Biochemist: The target is a bacterial hemerythrin domain-containing protein, and its site mixes exposed leucines with glutamates and aspartates. How does a binder cover the greasy parts without paying too much to strip water from the charges? Here are the sequences.

Target: MTPFPFSEREDMLHTEESESASEWSPATLHLVDEHERFRAKMAKWQKALEDSDDAERRRILRDIAAFLDGEVELHARKEDEVYFPALEPYHATLLMYEAHDLIRNEVASFKEALTAWERGELPFSKVQTALERVFTLLHDHFGEEELVYFPAAERNWSEAEKAEVWEKMQAFLRDESETQDTQNQQGGVKR

Starting binder: NEEAIKKFIEFFEEFLKTAEYLLELVKNTDDEKERKEYIFALVKFVRVEPKRIAYLAERMKKQ

Structure prediction before any mutation:
């Protein structure tokens, strides 16, 4: 099936914009770097699924589910709790919060389909369709952030605001790590 | 049901507001490279958001 030509043109022109993006603040570059890593992982998994048997499919799909629940969810929370709230005084962000919620809902549907397929209750094609829906939403969302929202942040934020956002994102990551450690210790603390 | 409709309206209103803002950037920019960037931002936005809105509307109808 031939991809839409307009899509490919968009990607080529986006390459020229990446030179401008290299001048962006550390907080924005951090999020862009995560987008690129996520794109690479998704592409690798999609390719691997093309030539896999069911045992390998199960392993790959479980790795994907863990990725969606871990790295992707943490990325979205940094945006929801730090980045986009800091952008709100300058640019409406409701569509981004709603995009994250839609993605979360589709991740849940994918995980349900995965479980059903593992039980023999659903054909693999239905799991594949659910996964493709999640990846499409992520690709569109990442592109929209990079073309619309990240540039809006960089145009509007002062250097002090950029530094504060980055500091808050780094502090957010420390707080999440401490919360995870506390939950694990509480689960094991019976004498 | 009524709360879902209110949310859809808010979503659509914000889509229209942001699309209009991006179009104003296109119209008011003198630099050709920047104008191309704003055009691509607007095109990406207009391609992505209506698909997401349609998806949400279809889920409402099926519930």
């Amino acid at each position: 099936m031939t991809p839409f030509p307009f899509s490919e043109r968009e990607d080529m022109l986006h390459t020229e914009e990446s030179e401008s993006a290299s001048e962006w603040s550390p907080a924005t570059l951090h999020l862009v770097d995560e987008h690129e890593r996520f794109r690479a992982k998704m592409a690798k998994w999609q390719k691997a699924l093309e030539d896999s048997d069911d045992a390998e499919r199960r392993r790959i799909l479980r790795d994907i589910a863990a990725f969606l629940d871990g790295e992707v969810e943490l990325h979205a929370r940094k945006e929801d709790e730090v980045y986009f709230p800091a952008l709100e005084p300058y640019h409406a962000t409701l569509l981004m919060y709603e995009a994250h919620d839609l993605i979360r809902n589709e991740v849940a549907s994918f995980k349900e389909a995965l479980t059903a397929w593992e039980r023999g209750e659903l054909p693999f094609s239905k799991v594949q369709t659910a996964l493709e829906r999640v990846f499409t939403l992520l690709h569109d969302h990442f592109g929209e952030e990079e073309l619309v929202y990240f540039p809006a942040a960089e145009r509007n934020w002062s250097e002090a605001e950029k530094a504060e956002v980055w500091e808050k994102m780094q502090a957010f990551l420390r707080d999440e790590s401490e919360t995870q450690d506390t939950q694990n210790q509480q689960g094991g603390v019976k004498r | 049901n009524e709360e879902a409709i209110k949310k859809f309206i808010e979503f659509f209103e914000e889509f229209l507001k942001t699309a209009e803002y991006l179009l104003e950037l296109v119209k008011n920019t003198d630099d050709e490279k920047e104008r191309k960037e704003y055009i691509f931002a607007l095109v990406k936005f207009v391609r992505v958001e209506p698909k997401r809105i349609a998806y949400l509307a279809e889920r409402m109808k099926k519930q």

Structural biologist: This 63-residue minibinder meets a mostly helical surface with two helices of its own. We replace one binder residue at a time and compare each mutant with the working design, the best so far. All the structures and outcomes are computed, and none comes from an assay.

Biochemist: In a word or two, what is the predicted binding consequence of F15→W?

Structural biologist: Steep decline. F15, on helix 1, only grazes target L95, and with tryptophan there is no reliable model of the complex. So light a contact doesn't explain the loss, though the larger ring may not fit. F15 stays.

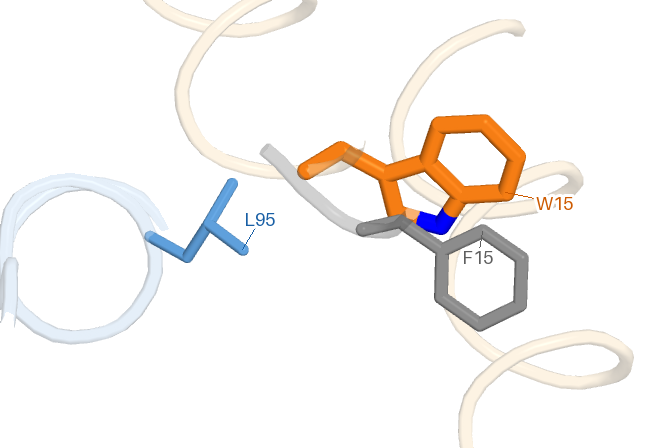
F15→W beside target L95, with the old side chain in gray, the new one in orange and target residues in blue. Dashes in these pictures mark polar contacts in a single prediction; the text counts only contacts that most of the models share.

Biochemist: What does E14→Y do to predicted affinity?

Structural biologist: Reduces it sharply. E14, also on helix 1, lies against target A92, L94 and L95 and hydrogen-bonds to the backbone of T93 and L94. The mutant has no dependable binding pose. A carboxylate suits exposed backbone NH groups where a loop enters a helix, and tyrosine probably cannot take over that job. We keep E14.

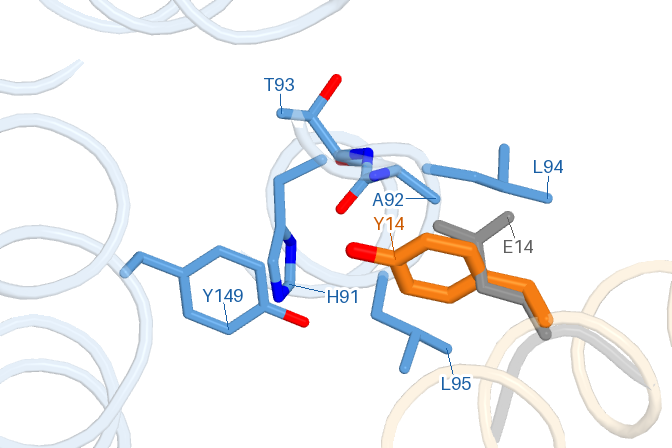
E14→Y laid onto the earlier design's pose, with target H91, A92, T93, L94, L95 and Y149.

Biochemist: Is modelled binding preserved, improved or reduced following F40→K?

Structural biologist: Improved. On helix 2, F40 rests against target L13, whereas the lysine just brushes M12 and L147. Those faint contacts hardly account for the gain, but a flexible, positive side chain may suit the edge of an acidic site better than a ring. This mutant becomes the working design.

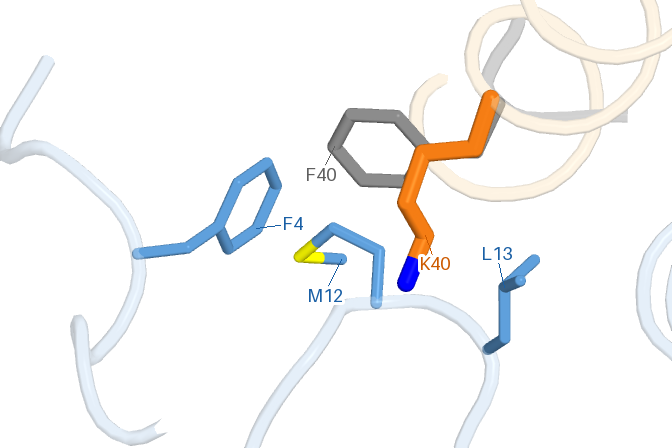
F40→K with target F4, M12 and L13.

Biochemist: How is predicted binding affected by E14→W?

Structural biologist: Very negatively. In the working design, E14 hydrogen-bonds to the target backbone at L94 and L95, and with tryptophan the binder cannot be placed with any certainty. Both aromatics behave alike, which suggests that ring surface near these leucines is no substitute for a slimmer hydrogen-bond acceptor. E14 remains.

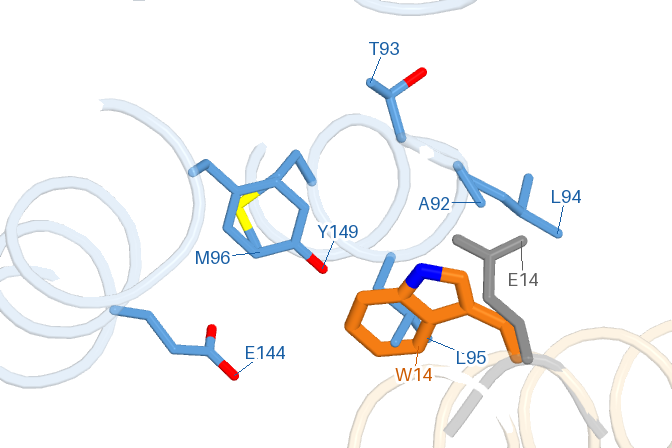
E14→W laid onto the earlier design's pose, with target A92 through M96, E144 and Y149.

Biochemist: Does K7→H give better predicted affinity than the working design has?

Structural biologist: No, about equal affinity. K7, on helix 1, is now only in glancing contact with target E98. Histidine settles against that glutamate and hydrogen-bonds to it, but an exposed hydrogen bond may be worth little more than the bonds to water it displaces. We stay with lysine.

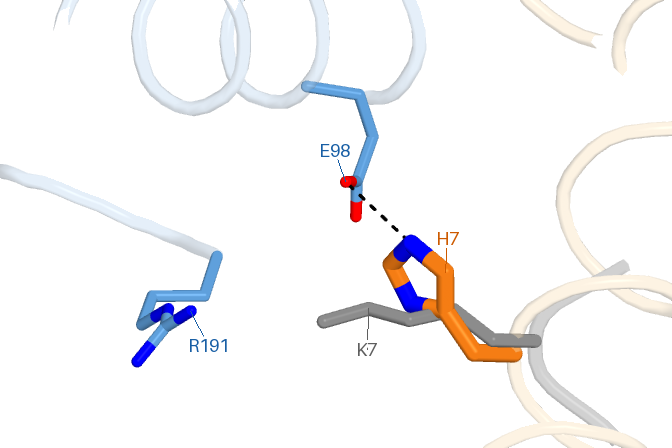
K7→H with target E98 and R191.

Biochemist: Characterise the computed binding outcome of E37→H.

Structural biologist: Essentially unchanged binding. E37, on helix 2, sits near the like charge of target E19, while histidine leans on target L147 instead. Removing a repulsion sounds useful, but water may already screen this one. The replacement is not kept.

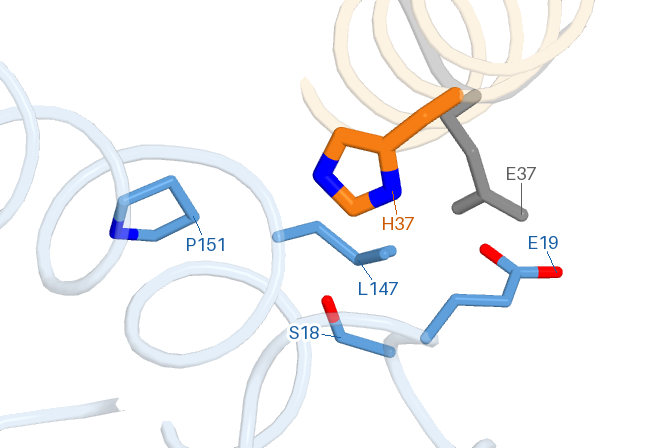
E37→H with target S18, E19, L147 and P151.

Biochemist: What is the predicted binding consequence of K44→Y?

Structural biologist: Improvement. K44, in the middle of helix 2, forms a salt bridge with target D140 and stretches across G143, E144 and L147. Tyrosine covers those three too, and trades the salt bridge for hydrogen bonds to the backbone of H139 and D140. Binder E49 also stops pressing against target E144. Glycine has no side chain, so G143 plausibly leaves a flat patch that a ring fills well. Y44 joins K40 in the working design.

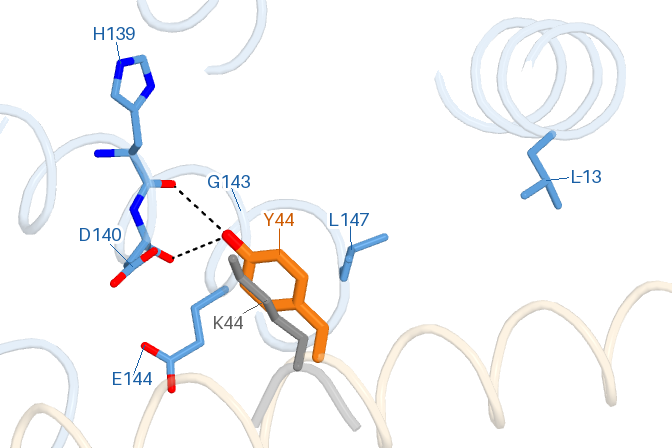
K44→Y with target L13, H139, D140, G143, E144 and L147.

Biochemist: What does E49→T do to expected affinity?

Structural biologist: Raises it. E49, on helix 2, touches target L95 but holds its negative charge close to target E144. Threonine hydrogen-bonds to E144 instead. Nearby, binder R52 gains a salt bridge with target E98, a hydrogen bond to the L95 backbone and contact with L137. Binder Y44 loses its bond to target H139, and binder F45 its contact with E144. The benefit probably comes from turning a central repulsion into a polar pairing, perhaps helped by the arginine's new fit. T49 is carried forward.

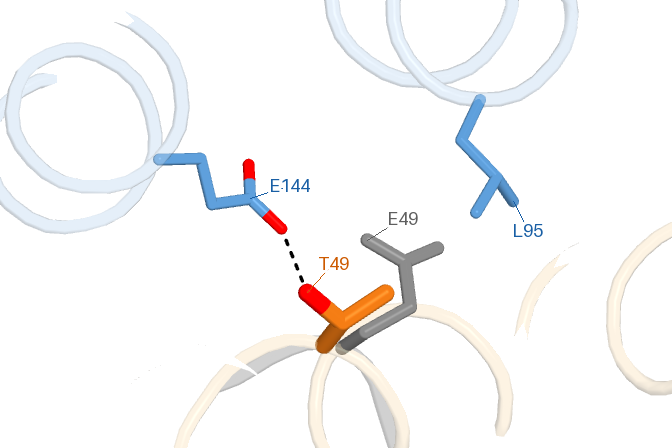
E49→T with target L95 and E144.

Biochemist: Is predicted binding preserved, improved or reduced following Y21→Q?

Structural biologist: Preserved. Y21, on helix 1, lies against target H91 and hydrogen-bonds to R155. Glutamine scarcely reaches H91, but binder Y38 now meets R155. Either that compensates or the original contacts contribute little. The working design retains Y21.

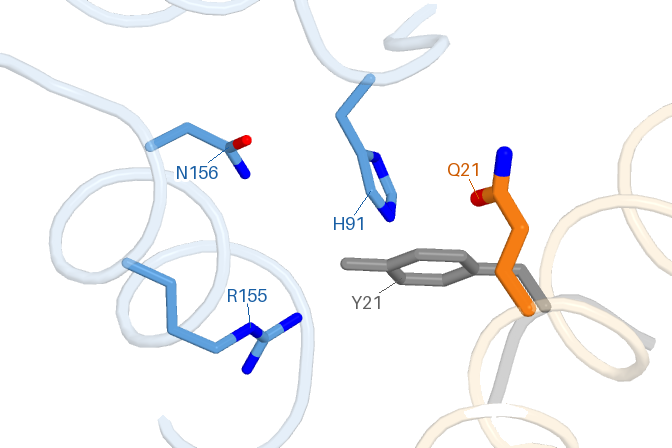
Y21→Q with target H91, R155 and N156.

Biochemist: How is modelled binding affected by A41→Y?

Structural biologist: Negatively. A41, on helix 2, sits against target L147. Tyrosine keeps that contact and adds P151, so the contacts alone don't explain the drop. My inference is that the helices approach closely here, and a bulky ring disturbs their fit. Alanine stays.

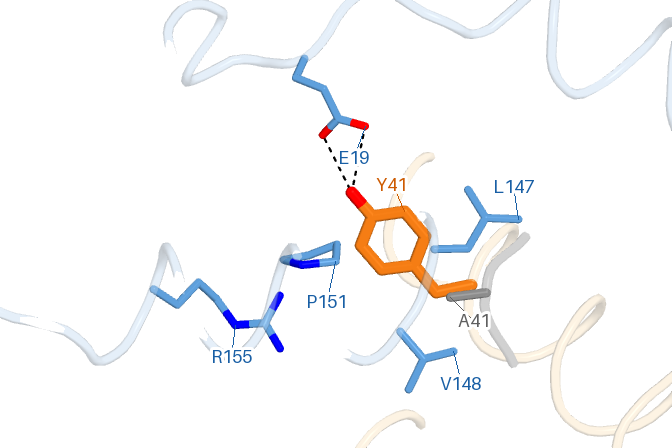
A41→Y with target E19, L147, V148, P151 and R155.

Biochemist: Does Y55→H give better predicted affinity than the working design has?

Structural biologist: No, poorer affinity. Late in helix 2, Y55 nestles among target L102, E106 and R133, hydrogen-bonding to the last two. Histidine retains only L102. Neighbouring contacts go as well: binder R52 with target L137, binder L56 with target L102, and the hydrogen bond from binder R59 to target S109. The shorter side chain apparently cannot reach tyrosine's polar partners, so we keep Y55.

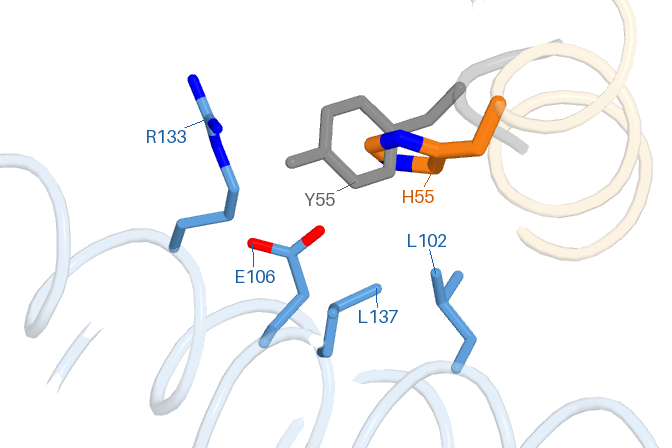
Y55→H with target L102, E106, R133 and L137.

Biochemist: Characterise the predicted binding outcome of Y44→E.

Structural biologist: Impaired binding. Y44 hydrogen-bonds to the backbone of target D140 and covers G143, E144 and L147. Glutamate holds on to only L147 and brings a negative charge near D140. Elsewhere, binder T49 gains contact with target L95 while binder L56 leaves target L102. Lost coverage and repulsion may both contribute. Y44 remains.

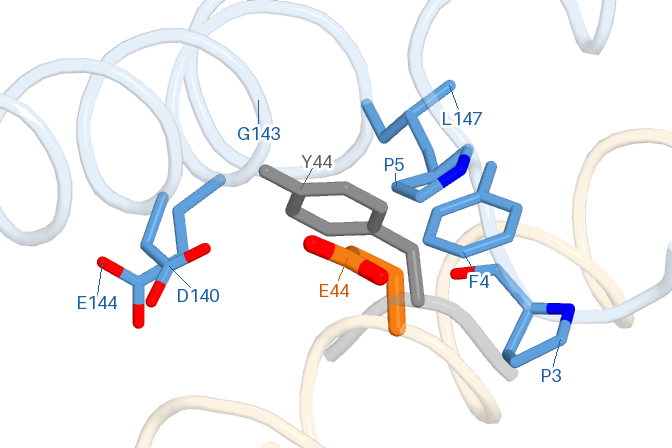
Y44→E with target P3, F4, P5, D140, G143, E144 and L147.

Biochemist: Briefly, what is the computed binding consequence of F11→Y?

Structural biologist: Practically none. On helix 1, either ring rests on target L94, L95 and E98, although in the mutant binder L56 loses touch with target L102. The hydroxyl picks up no hydrogen bond to the target, so the ring presumably does the work in both. F11 is retained.

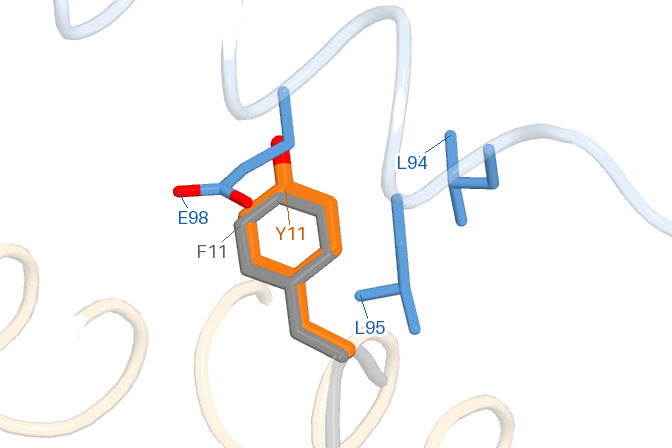
F11→Y with target L94, L95 and E98.

Biochemist: What does R52→M do to predicted affinity?

Structural biologist: Reduces it. From helix 2, R52 forms salt bridges with target E98 and E144, hydrogen-bonds to the L95 backbone and lies along A99, L102 and L137. Methionine offers only nonpolar contact with L95 and A99. Binder F45 also parts from target L95, and binder Y55 from target E106, though binder Y44 and R59 pick up target H139 and N105 respectively. This spot seems to need both a long aliphatic stem and a positive tip. Arginine stays.

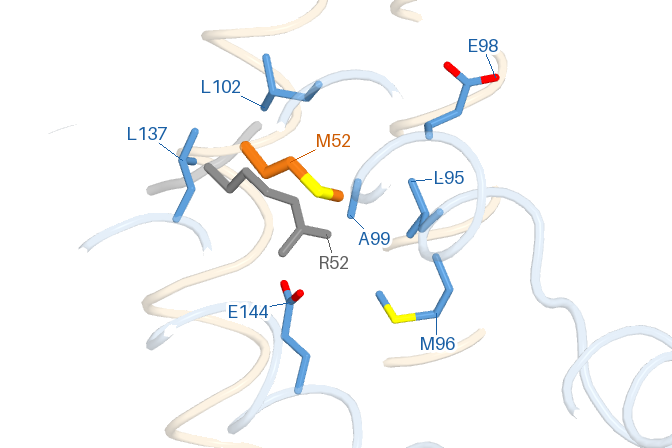
R52→M with target L95, M96, E98, A99, L102, L137 and E144.

Biochemist: Is expected binding preserved, improved or reduced following L56→E?

Structural biologist: Preserved. L56, on helix 2, touches target E98 and L102. Glutamate touches both too, despite sharing the charge of E98, and binder R59 gains a hydrogen bond to the backbone of target N105. That bond may offset the repulsion, or the carboxylate may stay well hydrated. We continue with leucine.

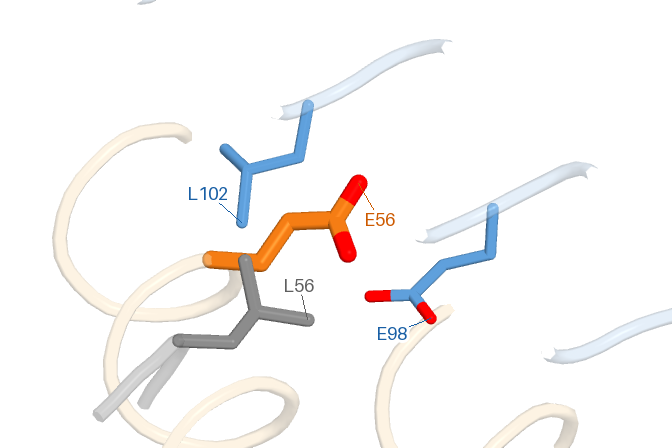
L56→E with target E98 and L102.

Biochemist: How is predicted binding affected by K33→I?

Structural biologist: It isn't, really. K33, near the beginning of helix 2, forms a salt bridge with target E19, and isoleucine makes no lasting contact with the target. As with E37→H, charge near E19 seems to matter little, perhaps because it is so exposed. K33 stays.

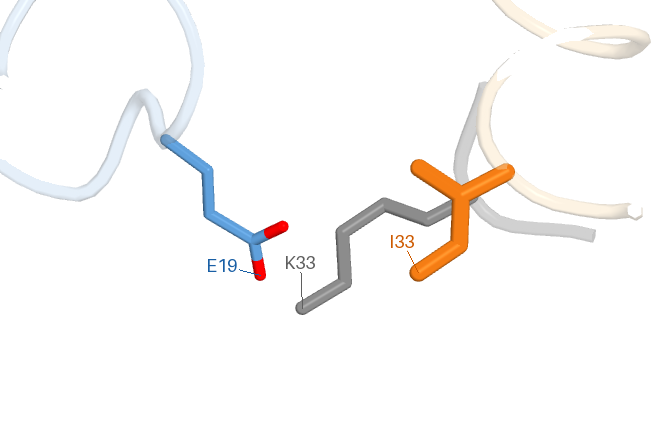
K33→I with target E19.

Biochemist: Does Y44→T give better modelled affinity than the working design has?

Structural biologist: No, poorer affinity. Threonine touches target L147 but gives up tyrosine's cover of G143 and E144 and its hydrogen bond to the D140 backbone. Threonine is neutral, so a loss here needs no repulsion. With lysine and glutamate also trailing tyrosine in the predictions, the likely requirement is a broad ring with a hydroxyl that reaches the backbone. Y44 is kept.

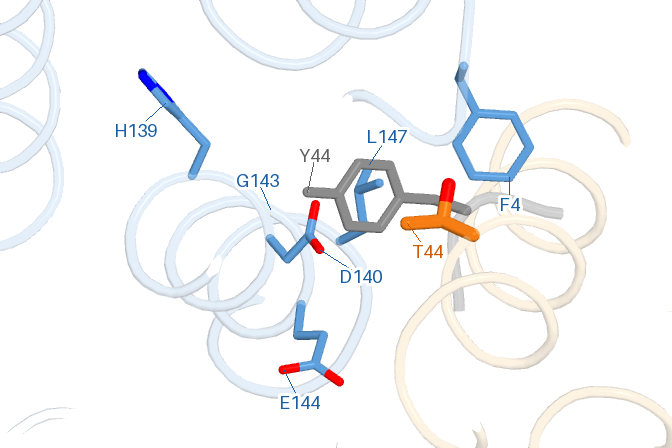
Y44→T with target F4, H139, D140, G143, E144 and L147.

Biochemist: Which design comes out best overall?

Structural biologist: The one carrying F40→K, K44→Y and E49→T. It is predicted to bind far better than the starting binder, and its modelled interface is well defined.

Final binder: NEEAIKKFIEFFEEFLKTAEYLLELVKNTDDEKERKEYIKALVYFVRVTPKRIAYLAERMKKQ

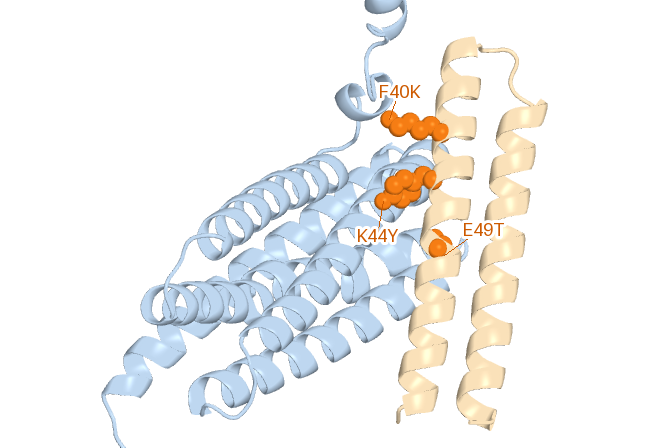
The whole final complex, with the target in pale blue, the binder in pale orange and the side chains that differ from the start as orange spheres.

Biochemist: So what does this target want from a binder?

Structural biologist: On helix 1, the predictions favor glutamate at 14, bonded to the target backbone at L94 and L95, with a ring at 11 over those leucines. On helix 2, they favor tyrosine at 44 across target G143, neutral threonine at 49 beside target E144, arginine at 52 between target E98 and E144, and tyrosine at 55 reaching target E106 and R133. They also prefer lysine to phenylalanine at 40. Binder F45, V48 and K51 contribute contacts, but their importance is untested.

The predictions argue against aromatics at 14, added bulk at 15 or 41, acids at 44 or 49, shorter side chains at 44 or 55, and loss of the charge at 52. Binder positions 7, 21, 33, 37 and 56 tolerate the replacements tried. Overall, they favor side chains that lie on the target's nonpolar surface while offering a polar tip to its charges or backbone.